Substitutions in a minibinder against a Kineococcus anti-anti-sigma factor

The target was an anti-anti-sigma factor from Kineococcus, possibly a single domain of it, with the sequence: MRRPVLDTTGPRALSPTWPTLQEPPLRLREAPETDDDGRRHLELTGEFDAASVELVCAAVEHLLRPGQDVVVDVGAVTYCDTAAARALLACAHQATAARRRVFVVNARPFLRRLLASVGAEDLLGLDAP

The starting design was a 63-residue minibinder: MSDIEEIIREFAELLEEGKSEFIDKAGFREDDDEITLYIRIGERYKRFPLTDEELEELIRELQ

In silico complex, binder last:
């Protein structure tokens, strides 16, 4: 599916008033190594919405099980809704009860504002100036 | 503020036969440093450019 002719021509063949676009599913990539502080990284790419929330939270909980903190890299997330942001916060709060931390890094400006507005600003602490 | 409500209402009215119950998702997207409200109905979508103030307001509205 990646890199076929459709990637270069699909969106260009738009309908007259409402463009039709295939929305790629959210892609998750677990970094193979921990970072310098012993944290595991989960990279999200694409659209983080209510349909992908369970997948993300399950991946985060999987990475938390060895007793390590998790960093969710959202630098390639270009879409988010409030339901997904709230669910990530809930997942991070659950980890805190087990004395583990979930951090969010590389959030684009819109996502930083969305996370702050749903009360998840504390997850952004690793990116803090 | 009434501008933000007008944007949402205008698109809902343009899709009157579709009604607001057919909005499959609505959220925020950033493309090329432009923040947009994204609304999808079926396999079609629209994006509305937002200022920072409009973004804050709409986040509250979409809760």
């Amino acid at each position: 599916m990646r890199r076929p002719v459709l990637d270069t021509t699909g969106p260009r063949a738009l309908s007259p008033t409402w463009p039709t676009l295939q929305e790629p599913p959210l892609r998750l990539r677990e970094a193979p190594e921990t970072d310098d502080d012993g944290r595991r990284h989960l990279e999200l790419t694409g659209e983080f919405d209510a349909a992908s929330v369970e997948l993300v939270c399950a991946a985060v909980e999987h990475l938390l099980r060895p007793g390590q903190d998790v960093v969710v890299d959202v630098g390639a997330v270009t879409y988010c809704d409030t339901a997904a942001a709230r669910a990530l916060l809930a997942c991070a709060h659950q980890a805190t009860a087990a004395r583990r931390r979930v951090f969010v890094v590389n959030a684009r400006p819109f996502l930083r504002r969305l996370l702050a507005s749903v009360g998840a600003e504390d997850l952004l602490g690793l990116d803090a100036p | 503020m009434s501008d933000i409500e007008e944007i949402i209402r205008e698109f809902a009215e343009l899709l009157e036969e579709g009604k607001s119950e057919f909005i499959d998702k609505a959220g925020f997207r950033e493309d090329d440093d432009e923040i947009t409200l994204y609304i999808r109905i079926g396999e079609r979508y629209k994006r509305f450019p937002l200022t920072d103030e409009e973004l804050e307001e709409l986040i509250r509205e979409l809760q």

The site on the target comprised a strand (Tyr79 to Asp81), nearby helical residues (Thr82, Phe110, Arg113, Leu114 and Ser117) and loops, including the N-terminal segment. All structures and outcomes below came from a structure prediction model, and none was tested experimentally. Substitutions always refer to the binder.

Candidate 1. F11A, I23L, I59L and E61V were made in the starting design, which could not be placed reliably on the target and so had no contacts to assign. The variant won on predicted affinity and became the running best. In the binder's second helix, Leu59 now packed against target Arg113, Leu114 and Ser117, while the backbone of loop residue Leu23 hydrogen-bonded to target Thr82. Ala11 and Val61 made no consistent contact. Leucine plausibly suited the nonpolar surface around Leu114, but no single substitution could be credited.

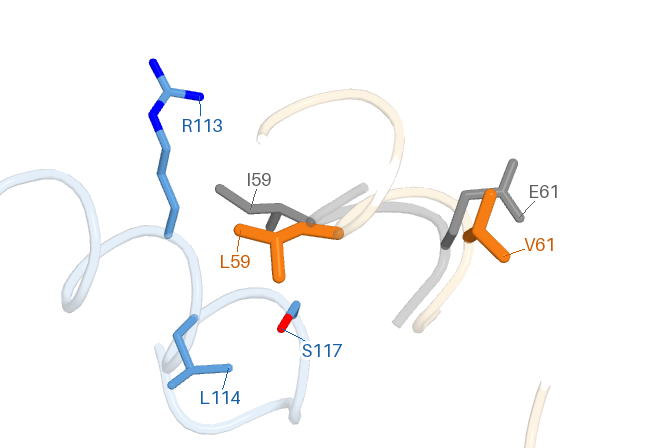
I59L and E61V with target Arg113, Leu114 and Ser117; in the close-ups, old side chains are gray, new ones orange and target residues blue. Dashes in these pictures mark polar contacts in a single prediction; the text goes by what most predictions agree on, which may be fewer bonds.

Candidate 2. L14V and R29S changed the binder's first helix and first strand. Binder Leu14 had packed against the target's own Leu14, and Arg29 had lain against target Tyr79 and formed salt bridges with Glu23 and Glu47. The variant was predicted to lose affinity and was set aside. No dependable complex emerged. Serine has neither the charge nor the reach of arginine, so lost salt bridges were a likely cause, although valine's poorer fit to helices may have contributed.

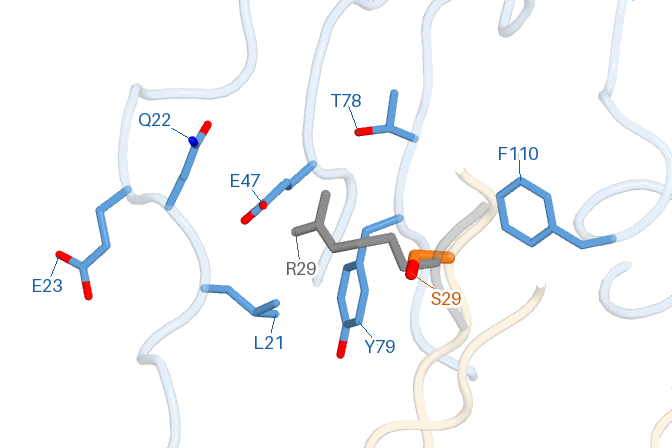
R29S with target Glu23, Glu47 and Tyr79.

Candidate 3. E16Y replaced a first-helix glutamate that only grazed target Arg2, and R29N replaced the arginine that bridged to target Glu23 and Glu47. Predicted affinity was much lower than that of the running best. Again the model found no reliable binding arrangement. Both candidates with a short, neutral residue at position 29 had fared poorly, suggesting that this acidic patch favored a long, positive side chain, though each carried a second substitution.

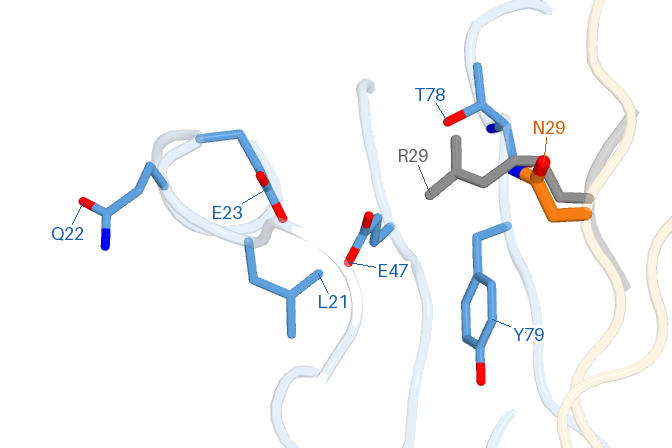
R29N with target Glu23, Glu47 and Tyr79.

Candidate 4. A26E altered a first-strand alanine whose backbone hydrogen-bonded to that of target Thr82. With A26E in place, predicted binding fell sharply. The binder no longer had a well-defined position on the target. Since this substitution stood alone, the loss could be assigned to it. A long, charged side chain was probably hard to accommodate where the two backbones met.

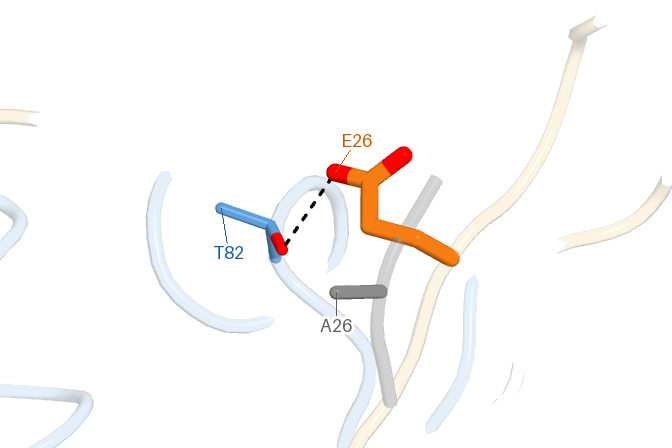
A26E with target Thr82.

Candidate 5. E10I and L62F fell in the binder's first and second helices. Glu10 had formed a salt bridge with target Arg12, whereas Leu62 had no lasting contact. The variant was expected to bind more weakly than the running best. Its placement was uncertain, leaving no new contacts to interpret. Isoleucine could not have kept the salt bridge, and phenylalanine might have crowded its neighbors, but these effects were not separated.

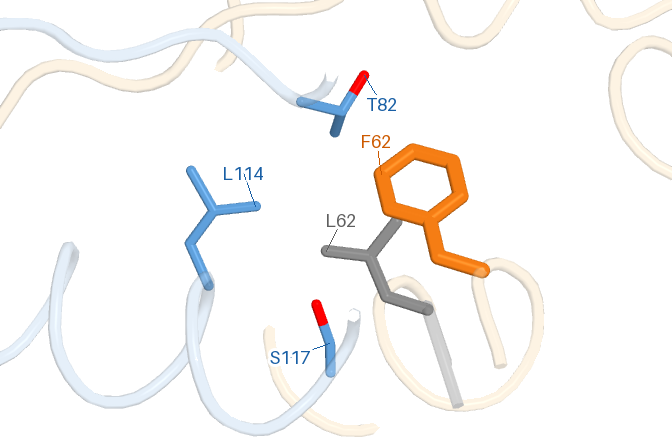
L62F with target Thr82, Leu114 and Ser117.

Candidate 6. L50I changed a loop residue with no regular target contact, and L55Q changed a second-helix leucine that packed against target Phe110 and Arg113. The result was modelled as a far tighter binder and became the running best. Gln55 kept that packing and added hydrogen bonds to Arg113 and the backbone of Phe110, while Ile50 stayed out of contact. As the binder shifted, its Asp52 came against Arg113. It gave up the Leu23 bond to target Thr82, an Asp24 salt bridge to target Arg86 and the packing of Arg29 on target Glu23. Glutamine probably satisfied polar groups that leucine could only cover, although L50I may have shared in the gain.

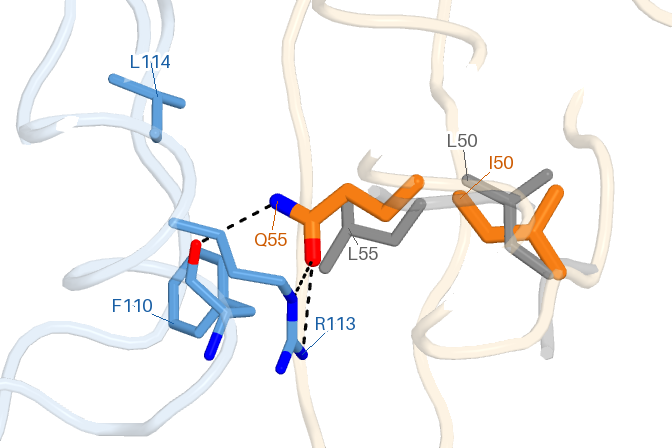
L55Q and L50I with target Phe110, Arg113 and Leu114.

Candidate 7. E13M, F28L, Y45W and Q55H were combined. Glu13 had no persistent contact, and Tyr45, in the third strand, brushed target Asp7 and Leu14. First-strand Phe28 paired its backbone with target Cys80 and packed against Phe110 and Leu114, while Gln55 hydrogen-bonded to target Phe110 and Arg113. Against the running best, the variant lost heavily on predicted affinity. No trustworthy complex was obtained. Changing both residues that flanked target Phe110 may have been costly, but the blame could not be apportioned.

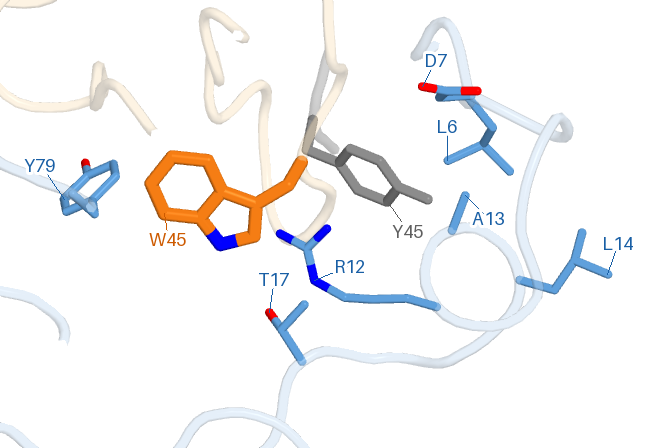
Y45W with target Leu6, Asp7 and Leu14.

Candidate 8. Q55H was made alone, replacing the glutamine that hydrogen-bonded to target Arg113 and the Phe110 backbone. The variant was predicted to lose affinity. His55 still packed against both residues and bonded to Arg113, and in a shifted arrangement binder Glu56 gained a salt bridge to Arg113. The bond to the Phe110 backbone, however, was gone. Since leucine had also lacked it, this bond was probably part of glutamine's advantage, with the flexible amide reaching a partner that the rigid ring missed.

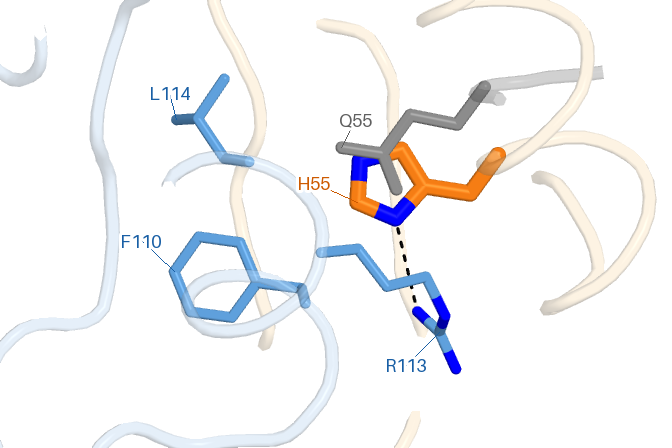
Q55H with target Phe110, Arg113 and Leu114.

Candidate 9. L14E, G27W, F28M and L59V were introduced together. Binder Leu14 by now had no stable contact. The backbones of Gly27 and Phe28 bonded to target Tyr79 and Cys80, respectively; Phe28 also lay against target Phe110 and Leu114, and Leu59 against Arg113, Leu114 and Ser117. Computed affinity was far lower than for the running best. The model could not settle on a complex. Bulk at position 27 might have obstructed the strand pairing, and the changes at 28 and 59 might have loosened nonpolar packing.

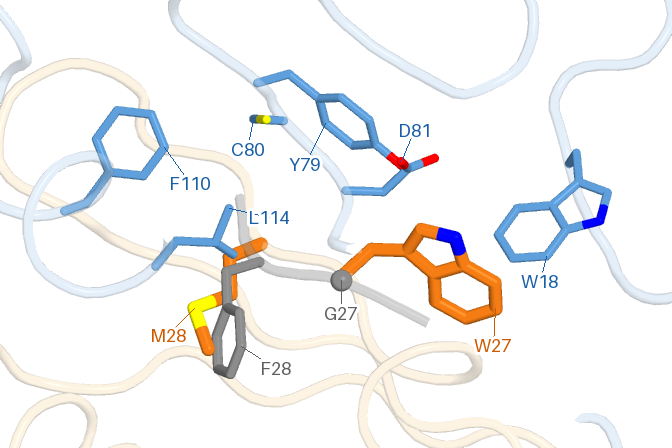
F28M and G27W with target Tyr79, Cys80, Phe110 and Leu114.

Candidate 10. G27P replaced the first-strand glycine whose backbone hydrogen-bonded to target Tyr79. With this substitution, modelled binding dropped steeply. The binder moved, and Pro27 packed against Tyr79 without the hydrogen bond. Proline lacks a backbone NH and restricts the chain's geometry, which probably disturbed the strand. Taken with the tryptophan variant, this suggested little room for a side chain here.

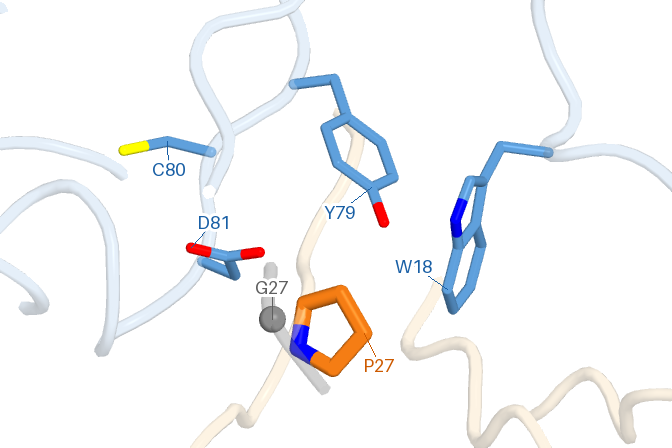
G27P with target Trp18, Tyr79, Cys80 and Asp81.

Candidate 11. E13R reversed the charge of a first-helix residue that had no consistent target contact. Binding was expected to be about on par with the running best, which was retained. Arg13 made no lasting contact either. A shift let binder Leu23 hydrogen-bond to target Thr82, Asp24 form a salt bridge with target Arg86, and Glu30 pack against target Arg108. Additional contacts thus did not necessarily mean higher predicted affinity.

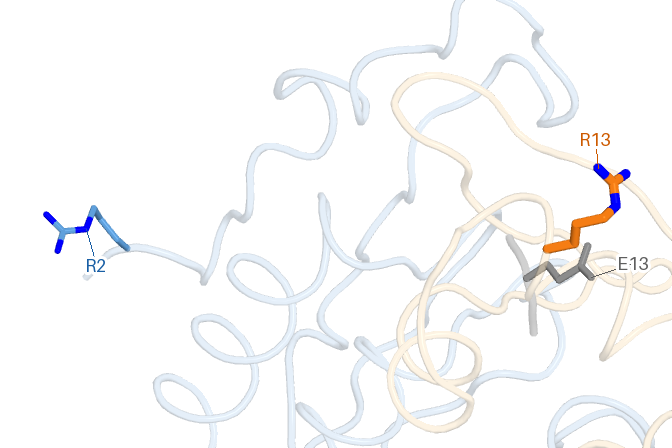
E13R with target Arg2.

Candidate 12. D24N and A26V both lay in the first strand. Asp24 had no regular contact, and Ala26 now only skimmed target Tyr79, Asp81 and Thr82. The resulting design was predicted to be a tighter binder and became the running best. With the binder repositioned, Val26 made a backbone-to-backbone hydrogen bond with Thr82, Asn24 lightly touched target Thr82 and Ala83, and Tyr45 packed against target Leu21. Valine is compact and favors strands, so it may have steadied the pairing where glutamate had not, though D24N could also have helped.

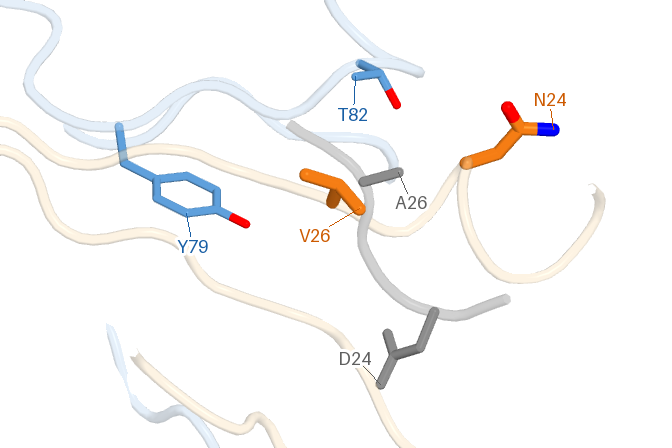
A26V and D24N with target Tyr79 and Thr82.

Candidate 13. L15K replaced a first-helix leucine that made no sustained contact with the target. The variant beat the running best on predicted affinity and took its place. Lys15 likewise stayed clear of the target, but the binder shifted and its Tyr45 exchanged target Leu21 for Trp18. The contacts did not clearly explain the gain, which may have arisen indirectly through the binder's own fold.

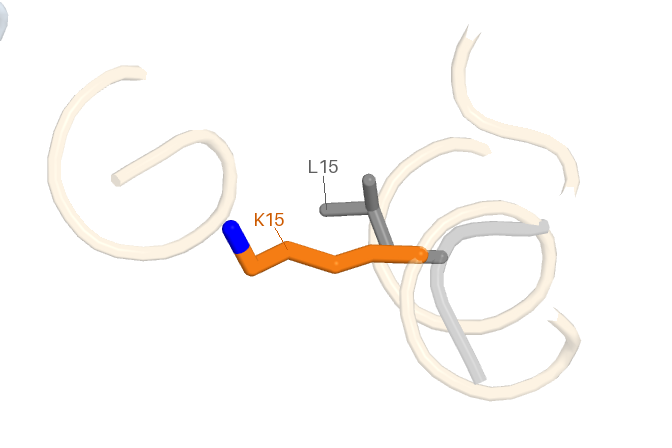
L15K, with no target residue near enough to be drawn.

Candidate 14. R47M and L59F affected separate parts of the interface. Third-strand Arg47 had packed against target Leu6 and paired with its backbone, while Leu59 rested on target Arg113, Leu114 and Ser117. The variant was predicted to lose a great deal of affinity. Met47 lay against target Ser15 instead, and the Leu6 pairing was absent. Phe59 kept the same partners, but binder Gln63 left Ser117. Either the lost hold on the target's N-terminal segment or displacement of the helix by the larger ring could have been responsible.

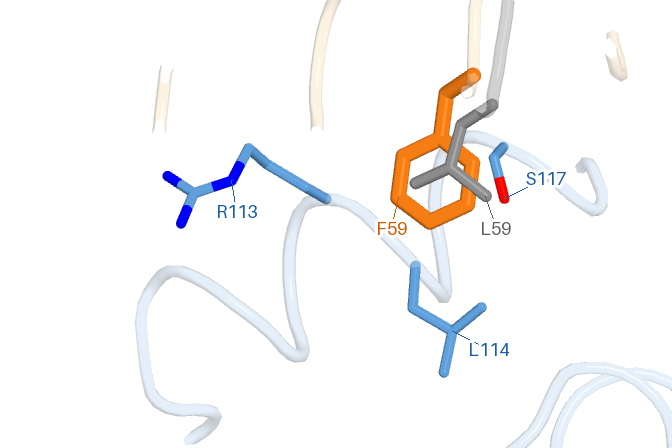
L59F with target Arg113, Leu114 and Ser117.

Candidate 15. V26Q and F28M both changed the first strand. Val26 had packed against target Thr82 and bonded to its backbone; Phe28 had paired with target Cys80 and packed against Phe110 and Leu114. Predicted affinity was much lower than that of the running best. No reliable placement remained. Glutamine resembled the earlier glutamate without its charge, hinting that length mattered at position 26, but loss of the aromatic ring at 28 was an equally plausible cause.

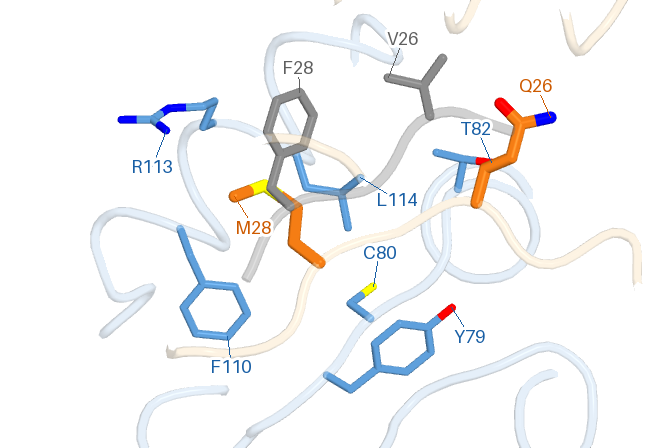
F28M and V26Q with target Cys80, Thr82, Phe110 and Leu114.

Candidate 16. V26M and F28L were combined with D52G and E56Q. Val26 and Phe28 held target Thr82, Cys80, Phe110 and Leu114 as before. In the second helix, Asp52 and Glu56 packed against target Arg113, with Asp52 forming a salt bridge. With all four in place, computed binding fell markedly. Met26 and Leu28 preserved their predecessors' contacts, Gln56 still met Arg113, and a shift allowed binder Leu23 to bond to Thr82. Gly52, however, scarcely reached Arg113. Removing two negative charges beside that arginine was a likely cost, although the strand residues may also have fitted less snugly.

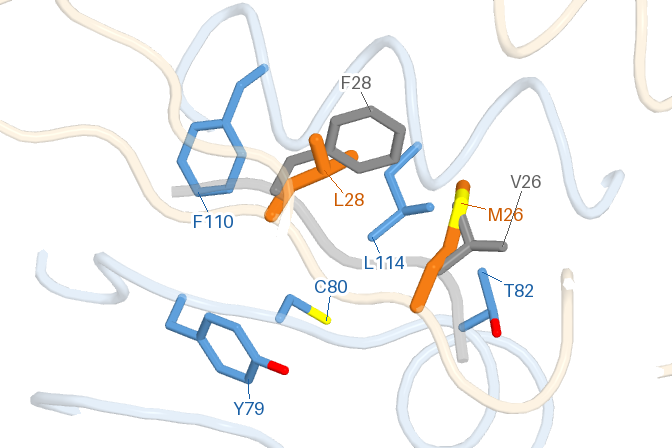
F28L and V26M with target Cys80, Thr82, Phe110 and Leu114.

Candidate 17. R40W changed a second-strand residue with no dependable contact, and K46N changed a third-strand lysine that just touched target Leu6 and Asp7. The variant was expected to bind about as well as the running best, which stayed in place. Neither new residue engaged the target consistently, and binder Tyr45 slipped off target Trp18. Both positions appeared to be peripheral.

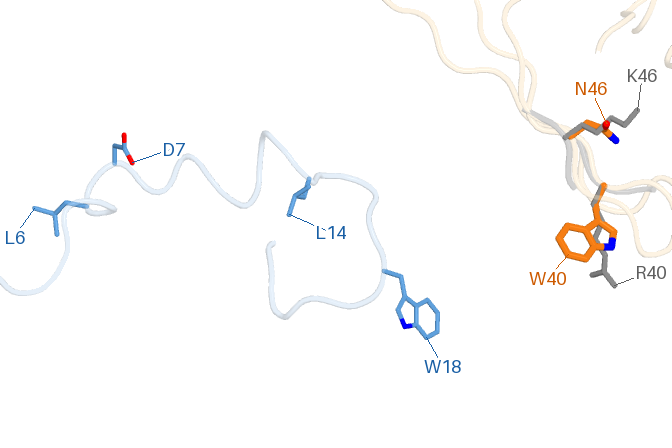
R40W and K46N with target Leu6, Asp7, Leu14 and Trp18.

The best design overall was candidate 13, carrying F11A, L15K, I23L, D24N, A26V, L50I, L55Q, I59L and E61V. Its interface was modelled with confidence, and its predicted binding far exceeded that of the starting design. Its sequence was: MSDIEEIIREAAELKEEGKSEFLNKVGFREDDDEITLYIRIGERYKRFPITDEEQEELLRVLQ

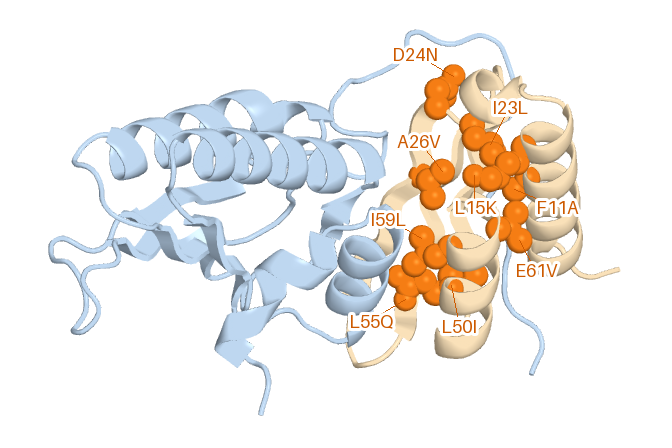
The whole final complex, with the target pale blue, the binder pale orange and side chains that differ from the start as orange spheres.

For this target, the predictions favored a binder whose first strand paired with the backbone of target Thr78, Cys80 and Thr82. That strand did best with compact valine at 26, glycine at 27 and phenylalanine at 28, the last against target Phe110 and Leu114. Binder Arg29 and Glu30 supplied opposite charges to target Glu47 and Arg108. In the third strand, Tyr45 and Arg47 paired with the backbone of target Thr8 and Leu6, while binder Lys25, Tyr38 and Tyr45 packed around target Trp18.

On the binder's second helix, the predictions favored glutamine at 55 to bond with target Arg113 and the Phe110 backbone, acidic residues at 52 and 56 beside Arg113, and leucine at 59 against Leu114 and Ser117. The clearest substitutions to avoid, each evaluated alone, were glutamate at 26, proline at 27 and histidine at 55. Other long side chains at 26, replacements of Phe28, Arg29, Arg47 or Leu59, and loss of the acids near target Arg113 were also disfavored, but only in combination with other changes.